# Designing a minibinder for a Tubby C-terminal domain-containing protein

The target is a Tubby C-terminal domain-containing protein from the 50 kb inversion clade.

Target sequence, possibly a single domain: MANQLSPPFGTPIIAHQYCAPGPHPVDLIITKERSRADNFTVTDTNGNIVFTVKSNLVSIVKPRKHSFLFDSHGNPIVHLRRSIQNNVWKAFRGQSEESRDLIFTRHNSSLFQLRLKFDVFLANNVTDVCDFKIKSSWSGRSWDVYIGDSNILVAQINTKLGTMFSREKYMVSVFPNIDHAFIVALILTLQL

Starting binder: MSDEEIEKGIKKEIKAMKQKLKEILEDIKKNGATDLSEAYAKMVLKKIRQLYEDLEEVEERMQ

Predicted complex (target, then binder):
């Protein structure tokens, strides 16, 4: 019986420093930069930069989208890569693409027309049971992240006032002890 | 999906989230509140409010 009312304390996925102890959720603001590139800045609610994101397309021959998450000091911490053919995302430590540096994969759960769902598998998971599930809201204006196939909500992502005025900003709330760099990486797989 | 199917889905999810909230509140009553249990109850409540907003939107479309 692993049903705690809250997620386990201090379980890092990217790094322990991103597992904030609480009691308040970590609130982040993800803002798309005004360039045509898919670059983002992630701040706390006071405007302090927590992460930055830079994206590029890789070659016409092998169409893959690559995005890099950087810490506040400019160090690359996560490399996100998507295979367009099967829409599978892979996340690697730093700038790596090596299998030993894999952090997680994200897959389509089902193609339910109004409600998109995705399964997330941590690299050490050898089972068919996902570690996290991402679900869109019924309105399409938000996303929720759950542990496995449970109703244990660990993060919520909202657009500000719908898509018309704040499409380029996302408000993120991450429950205490959850690795918020990991959550940001997941959100990027939805926005890219 | 029809609006009727969407409405039923929202109502089912509201029921599930209310059951989760009930479990959290029962744990608080039995074992006392912690900062984390209160934070989680608030997060679940926020989701319930969002679901009711989605429900109102669908029901307005159906009128």
């Amino acid at each position: 019986m692993a049903n705690q009312l809250s997620p386990p304390f201090g379980t890092p996925i990217i790094a322990h420093q991103y597992c904030a102890p609480g009691p308040h959720p970590v609130d982040l603001i993800i803002t798309k930069e005004r360039s045509r590139a898919d670059n983002f800045t992630v701040t706390d609610t006071n405007g302090n930069i927590v992460f930055t994101v830079k994206s590029n397309l890789v070659s016409i021959v092998k169409p893959r989208k690559h995005s890099f998450l950087f810490d506040s000091h400019g160090n690359p911490i996560v490399h996100l890569r998507r295979s367009i053919q099967n829409n599978v995302w892979k996340a690697f430590r730093g700038q790596s693409e090596e299998s030993r540096d894999l952090i997680f994969t994200r897959h389509n759960s089902s193609l339910f027309q109004l409600r998109l769902k995705f399964d997330v598998f941590l690299a050490n998971n050898v089972t068919d049971v996902c570690d996290f599930k991402i679900k869109s809201s019924w309105s399409g204006r938000s996303w929720d992240v759950y542990i496995g196939d449970s109703n244990i909500l660990v993060a919520q992502i909202n657009t500000k006032l719908g898509t018309m005025f704040s499409r380029e900003k996302y408000m993120v709330s991450v429950f205490p002890n959850i690795d918020h760099a990991f959550i940001v990486a997941l959100i990027l797989t939805l926005q890219l | 999906m029809s609006d009727e199917e969407i409405e039923k889905g929202i109502k089912k999810e509201i029921k599930a989230m209310k059951q989760k909230l009930k479990e959290i509140l029962e744990d608080i009553k039995k074992n006392g509140a912690t900062d984390l249990s209160e934070a989680y109850a608030k997060m679940v409540l926020k989701k319930i409010r969002q679901l009711y907003e989605d429900l109102e939107e669908v029901e307005e479309r159906m009128q």

Every structure and binding outcome here comes from computation rather than experiment.

## The middle of helix 2

What happens when binder Met43 changes to Leu? Predicted affinity decreases sharply. Methionine rests against the target's Leu153, Ala155 and Phe175, whereas the leucine candidate has no reliable modelled pose. Both side chains are hydrophobic, so the trouble may be leucine's shorter reach and branched shape.

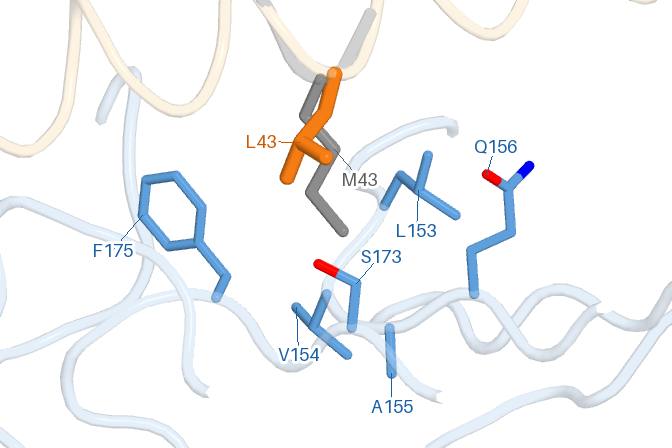
Met43 to Leu, overlaid on the earlier pose, with the old side chain gray, the new one orange and target residues, including Leu153, Ala155 and Phe175, blue. Dashes in these pictures mark polar contacts in a single prediction; only those that persist from model to model count as bonds in the text.

How does Leu51 to Phe fare, further along the binder's helix 2? It is predicted to bind far worse. Leucine only grazes target Trp138, and with phenylalanine the model cannot place the binder with confidence. A rigid ring may crowd this spot, but so faint a contact explains little.

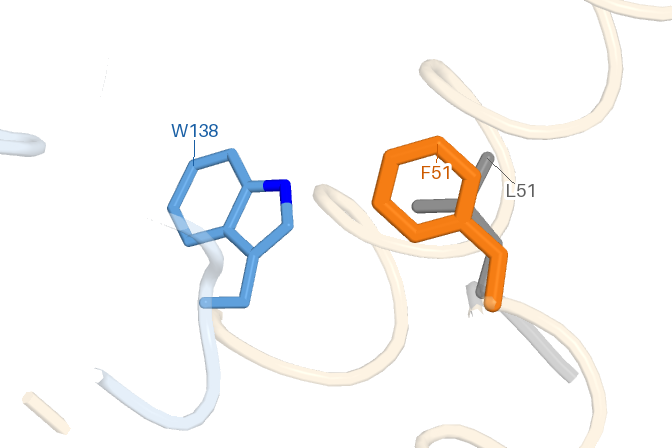
Leu51 to Phe beside target Trp138.

What about pairing Asp27 to Met with Tyr40 to Met on the binder? This candidate is expected to reduce affinity. Binder Asp27, in helix 1, touches target Leu5. Tyr40, in helix 2, lies against the target's Leu5, Ile152 and Phe175 and hydrogen-bonds to the backbone of Leu153, which methionine's side chain cannot replicate. No dependable pose emerges, and this candidate cannot separate the two mutations' effects.

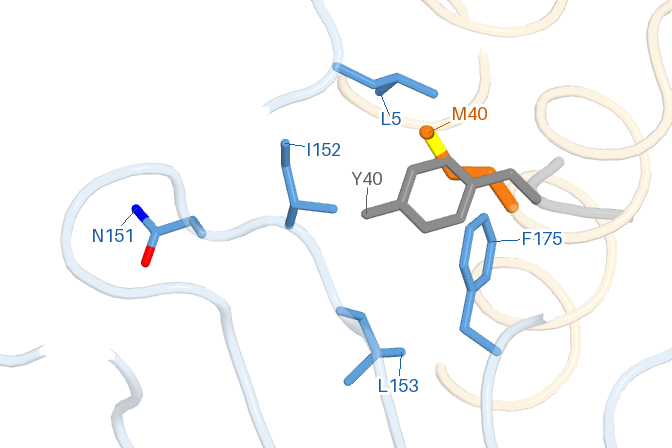
Tyr40 to Met near target Leu5, Ile152, Leu153 and Phe175.

## Around the target's Arg115, Trp138 and Asp144

What does Glu13 to Val do in the binder's helix 1? It is predicted to diminish binding greatly. Glutamate forms a salt bridge with target Arg115 and a hydrogen bond to Trp138, although it sits near the similarly charged Asp144. Valine can make neither bond, and its pose is uncertain. Those bonds probably outweigh the repulsion.

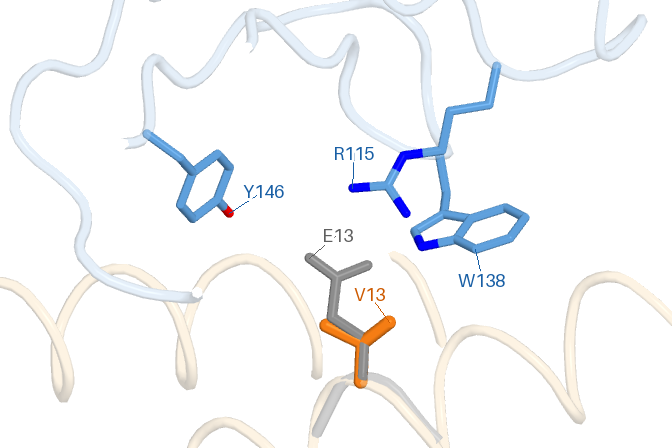
Glu13 to Val, overlaid on the earlier pose, with target Arg115, Trp138 and Tyr146.

And binder Gly9 to Val, one turn earlier? The model rates it less likely to bind. Glycine just brushes target Trp138, and the valine candidate finds no convincing pose. A branched side chain might intrude on the tryptophan, though the contacts leave the cause open.

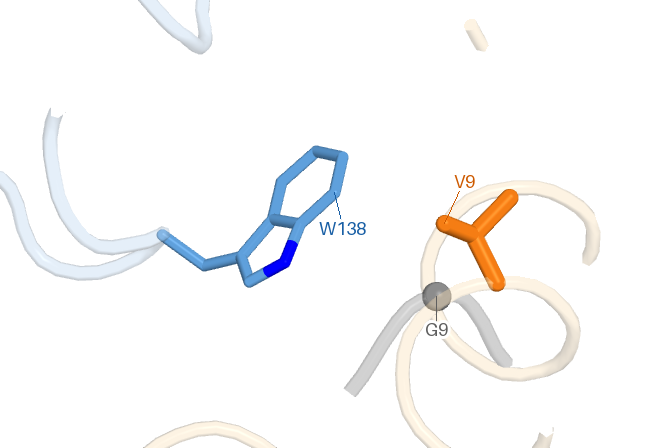
Gly9 to Val next to target Trp138.

How does the binder respond to Lys47 to Arg in helix 2? Predicted affinity decreases steeply. Lysine lies against target Asp144 and forms a salt bridge with it. Arginine keeps the positive charge, yet yields no trustworthy pose. Its broad, flat tip may fit poorly where lysine's compact amine sits.

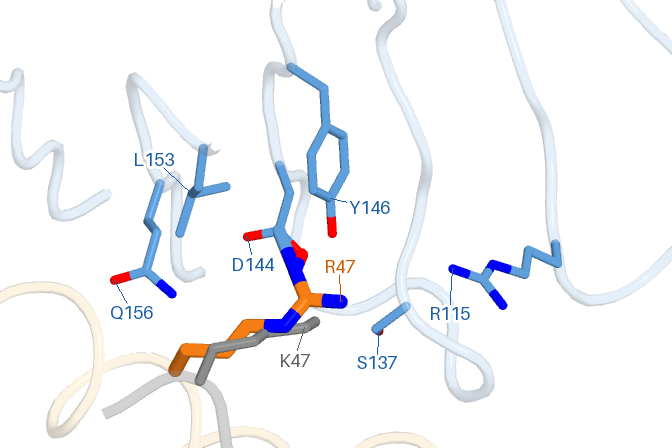
Lys47 to Arg among target Arg115, Asp144, Leu153 and Gln156.

## The Phe175 patch and the Trp138 loop

What follows from Ala39 to Thr, early in the binder's helix 2? The candidate is predicted to bind better and becomes the running best. Alanine scarcely reaches the target's Pro23 and Phe175. Threonine hydrogen-bonds to the Pro23 backbone and nestles against Pro25, Phe175 and Pro176. Its hydroxyl and methyl seem well matched to a hydrophobic patch with an exposed backbone. Elsewhere, binder Met1 gains contact with target Leu114.

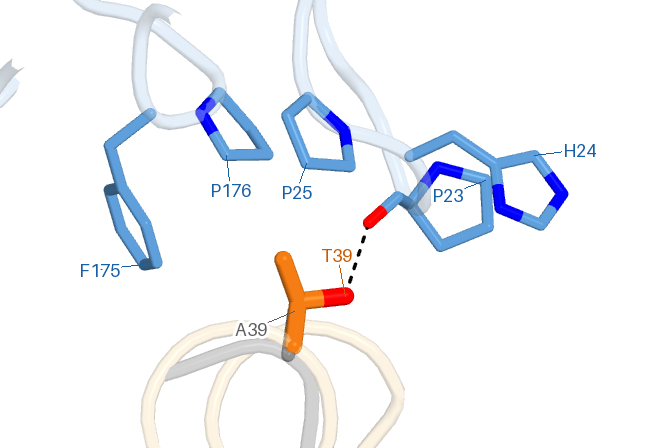
Ala39 to Thr with target Pro23, Pro25, Phe175 and Pro176.

With Thr39 in place, what does binder Glu13 to Tyr do? It is much less likely to bind, by the model, and its placement is unresolved. Tyrosine can hydrogen-bond, but it is bulky and lacks the charge for glutamate's salt bridge to target Arg115.

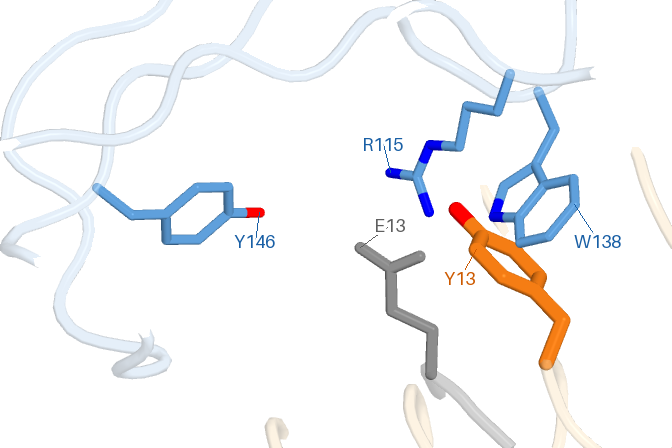
Glu13 to Tyr, overlaid on the earlier pose, near target Arg115, Trp138 and Tyr146.

What comes of binder Met43 to Phe? This mutation is expected to enhance affinity, and it joins Thr39 in the running best. Phenylalanine keeps methionine's contacts with target Leu153, Val154, Ala155 and Phe175, and extends to Pro25, Gln156, Ser173 and Val174. A backbone hydrogen bond to Gln156 also appears, and binder Tyr40 now touches target Ser6. Taken with the leucine result, this suggests a wide pocket that rewards reach and surface area.

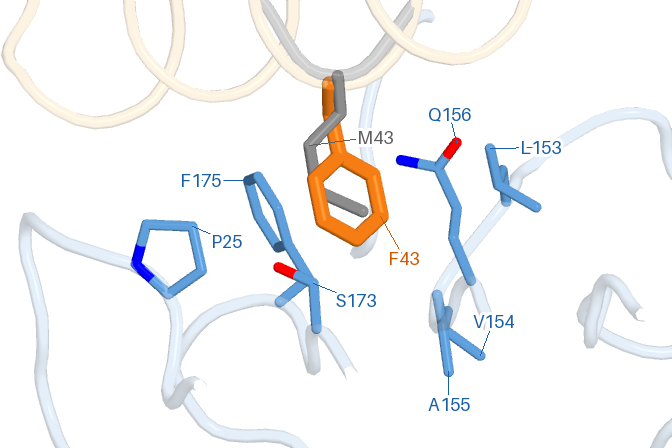
Met43 to Phe amid target Pro25, Leu153, Ala155, Gln156 and Phe175.

Back on helix 1, how does binder Ile10 to Arg turn out? It is predicted to bind much worse, with no settled pose. Isoleucine offers target Trp138 a compact hydrophobic surface. Arginine can stack on tryptophan, but here its length and charge are probably awkward to accommodate.

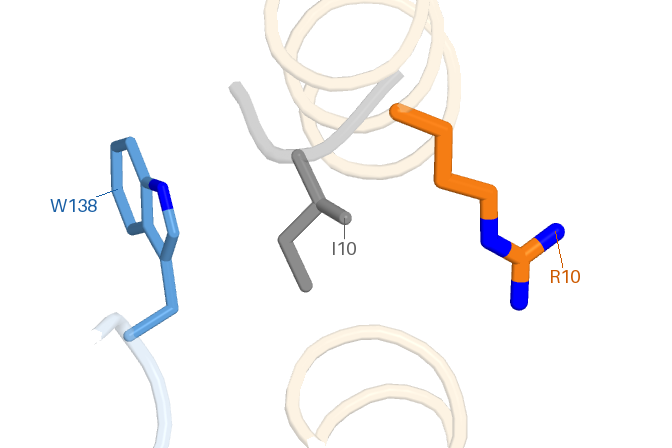
Ile10 to Arg, overlaid on the earlier pose, beside target Trp138.

What does Leu36 to Glu do in the loop between the binder's helices? It is expected to reduce affinity substantially. Leucine leans on target Pro176, while glutamate hydrogen-bonds to Ser6 and touches Phe175. The binder shifts, and its Lys47 is no longer close to the positive target Arg115. Neither that relief nor the new bond seems to offset putting a charge against a hydrophobic patch.

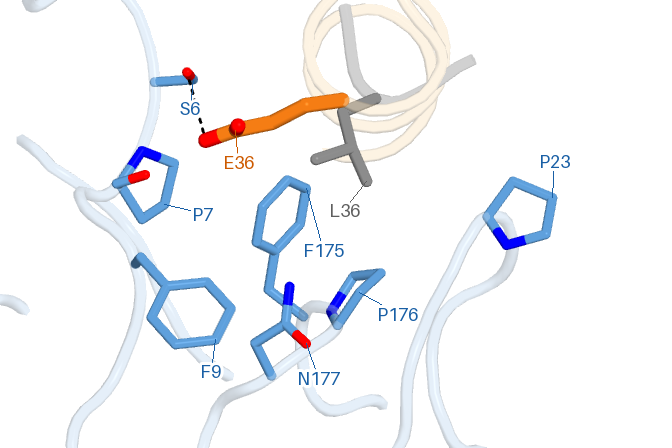
Leu36 to Glu near target Ser6, Phe175 and Pro176.

What does binder Tyr40 to Met do on its own? Predicted affinity decreases dramatically. In the running best, tyrosine contacts target Leu5, Ser6, Pro7 and Phe175 and hydrogen-bonds to the Leu153 backbone. Methionine, which gives no credible pose, has neither ring nor hydroxyl. This loss could account for the earlier paired result, although the surrounding design has since changed.

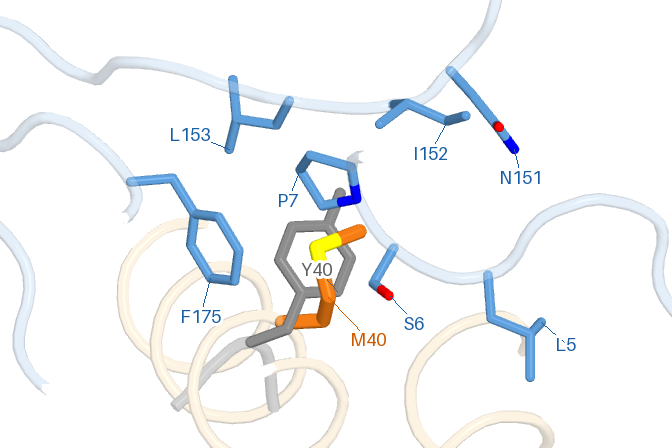
Tyr40 to Met, overlaid on the earlier pose, with target Leu5, Ser6, Pro7, Leu153 and Phe175.

And binder Glu13 to Trp? It is predicted to diminish binding severely, leaving the pose in doubt. Glutamate's salt bridge to target Arg115 and hydrogen bond to Trp138 are again at stake. Valine, tyrosine and tryptophan differ widely in size but are all neutral, which points to the missing negative charge.

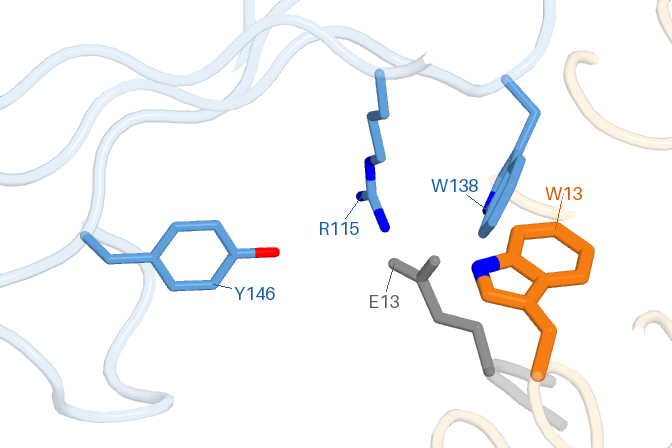
Glu13 to Trp, overlaid on the earlier pose, facing target Arg115, Trp138 and Tyr146.

## The polar edges of the interface

How do Lys46 to Arg and Asp54 to Glu fare together on the binder's helix 2? They are predicted to boost binding greatly, and both enter the running best. Lys46 only skims target Gln156, Asn158 and Ser173, whereas arginine forms a salt bridge with the target's Asp27 and a hydrogen bond to Ser173. Asp54 hydrogen-bonds to target Ser139; the longer glutamate keeps that bond, adds others to Ser137 and Ser142, and lies against Arg141. Extra reach plausibly helps at both positions, but neither mutation can be credited alone.

Nearby contacts rearrange too. Binder Glu13 now rests on target Trp138 and bonds to its backbone instead, and binder Ile6 meets target Ser139. The binder's Ile10 and Asp35 lose touch with target Trp138 and Pro23, respectively.

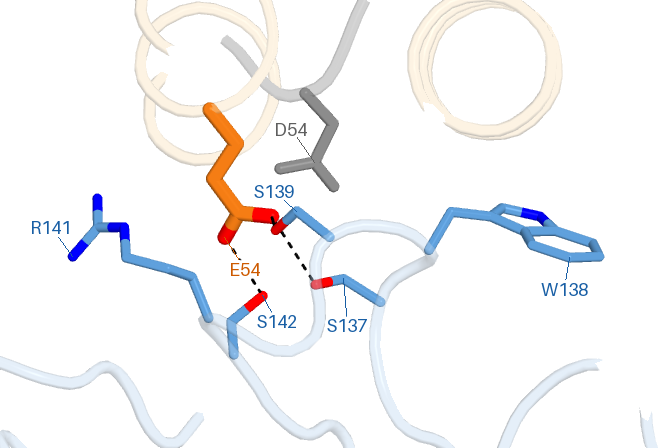
Asp54 to Glu with target Ser137, Ser139, Arg141 and Ser142.

What about Met1 to Pro, at the binder's tip, with Lys20 to His in helix 1? Predicted affinity is essentially unchanged, so neither is kept. Position 1 trades target Trp138 for Leu114. Histidine preserves lysine's contact and backbone hydrogen bond with target Asn151, and adds Leu5. Binder Met17 also touches Asn151, while Ile6, Ile10 and Glu13 largely undo their recent rearrangement. These exchanges may simply balance out.

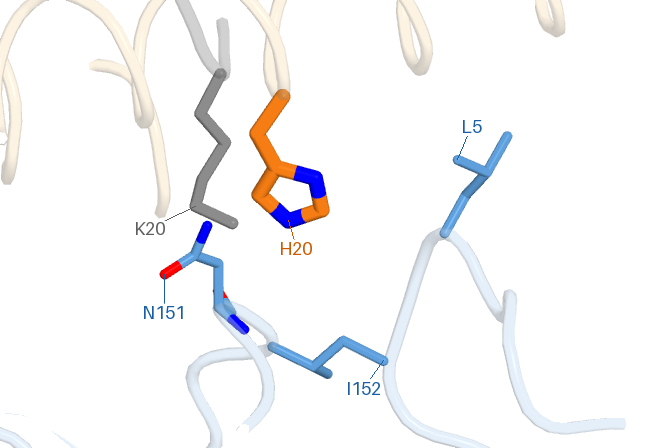
Lys20 to His near target Leu5, Asn151 and Ile152.

## What this target wants

The best design carries Ala39 to Thr, Met43 to Phe, Lys46 to Arg and Asp54 to Glu. It has a confidently modelled interface and is predicted to bind far better than the start.

Final binder: MSDEEIEKGIKKEIKAMKQKLKEILEDIKKNGATDLSETYAKFVLRKIRQLYEELEEVEERMQ

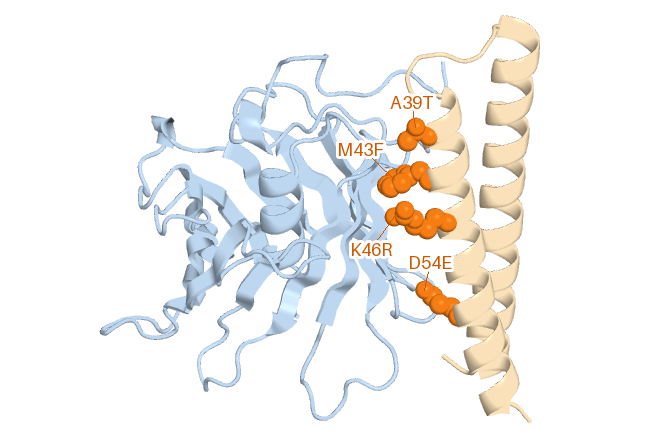
The final complex, with the target pale blue, the binder pale orange and side chains that differ from the start as orange spheres.

The predictions favor a hydrophobic anchor around the target's Phe175 and Leu153. On the binder, that means leucine at 36, a small hydroxyl-bearing threonine at 39, tyrosine's ring and hydroxyl at 40, and a broad phenylalanine at 43.

Around it, they favor well-fitted charges: binder Glu13 facing target Arg115, and binder Lys47 facing target Asp144. Binder Arg46 and Glu54, supported only as a pair, reach the target's Asp27 and its serine-rich loop, respectively.

The predictions argue against neutral replacements at binder position 13, glutamate at 36, methionine at 40, leucine at 43 and arginine at 47. Beside target Trp138, they also disfavor larger side chains at binder positions 9, 10 and 51.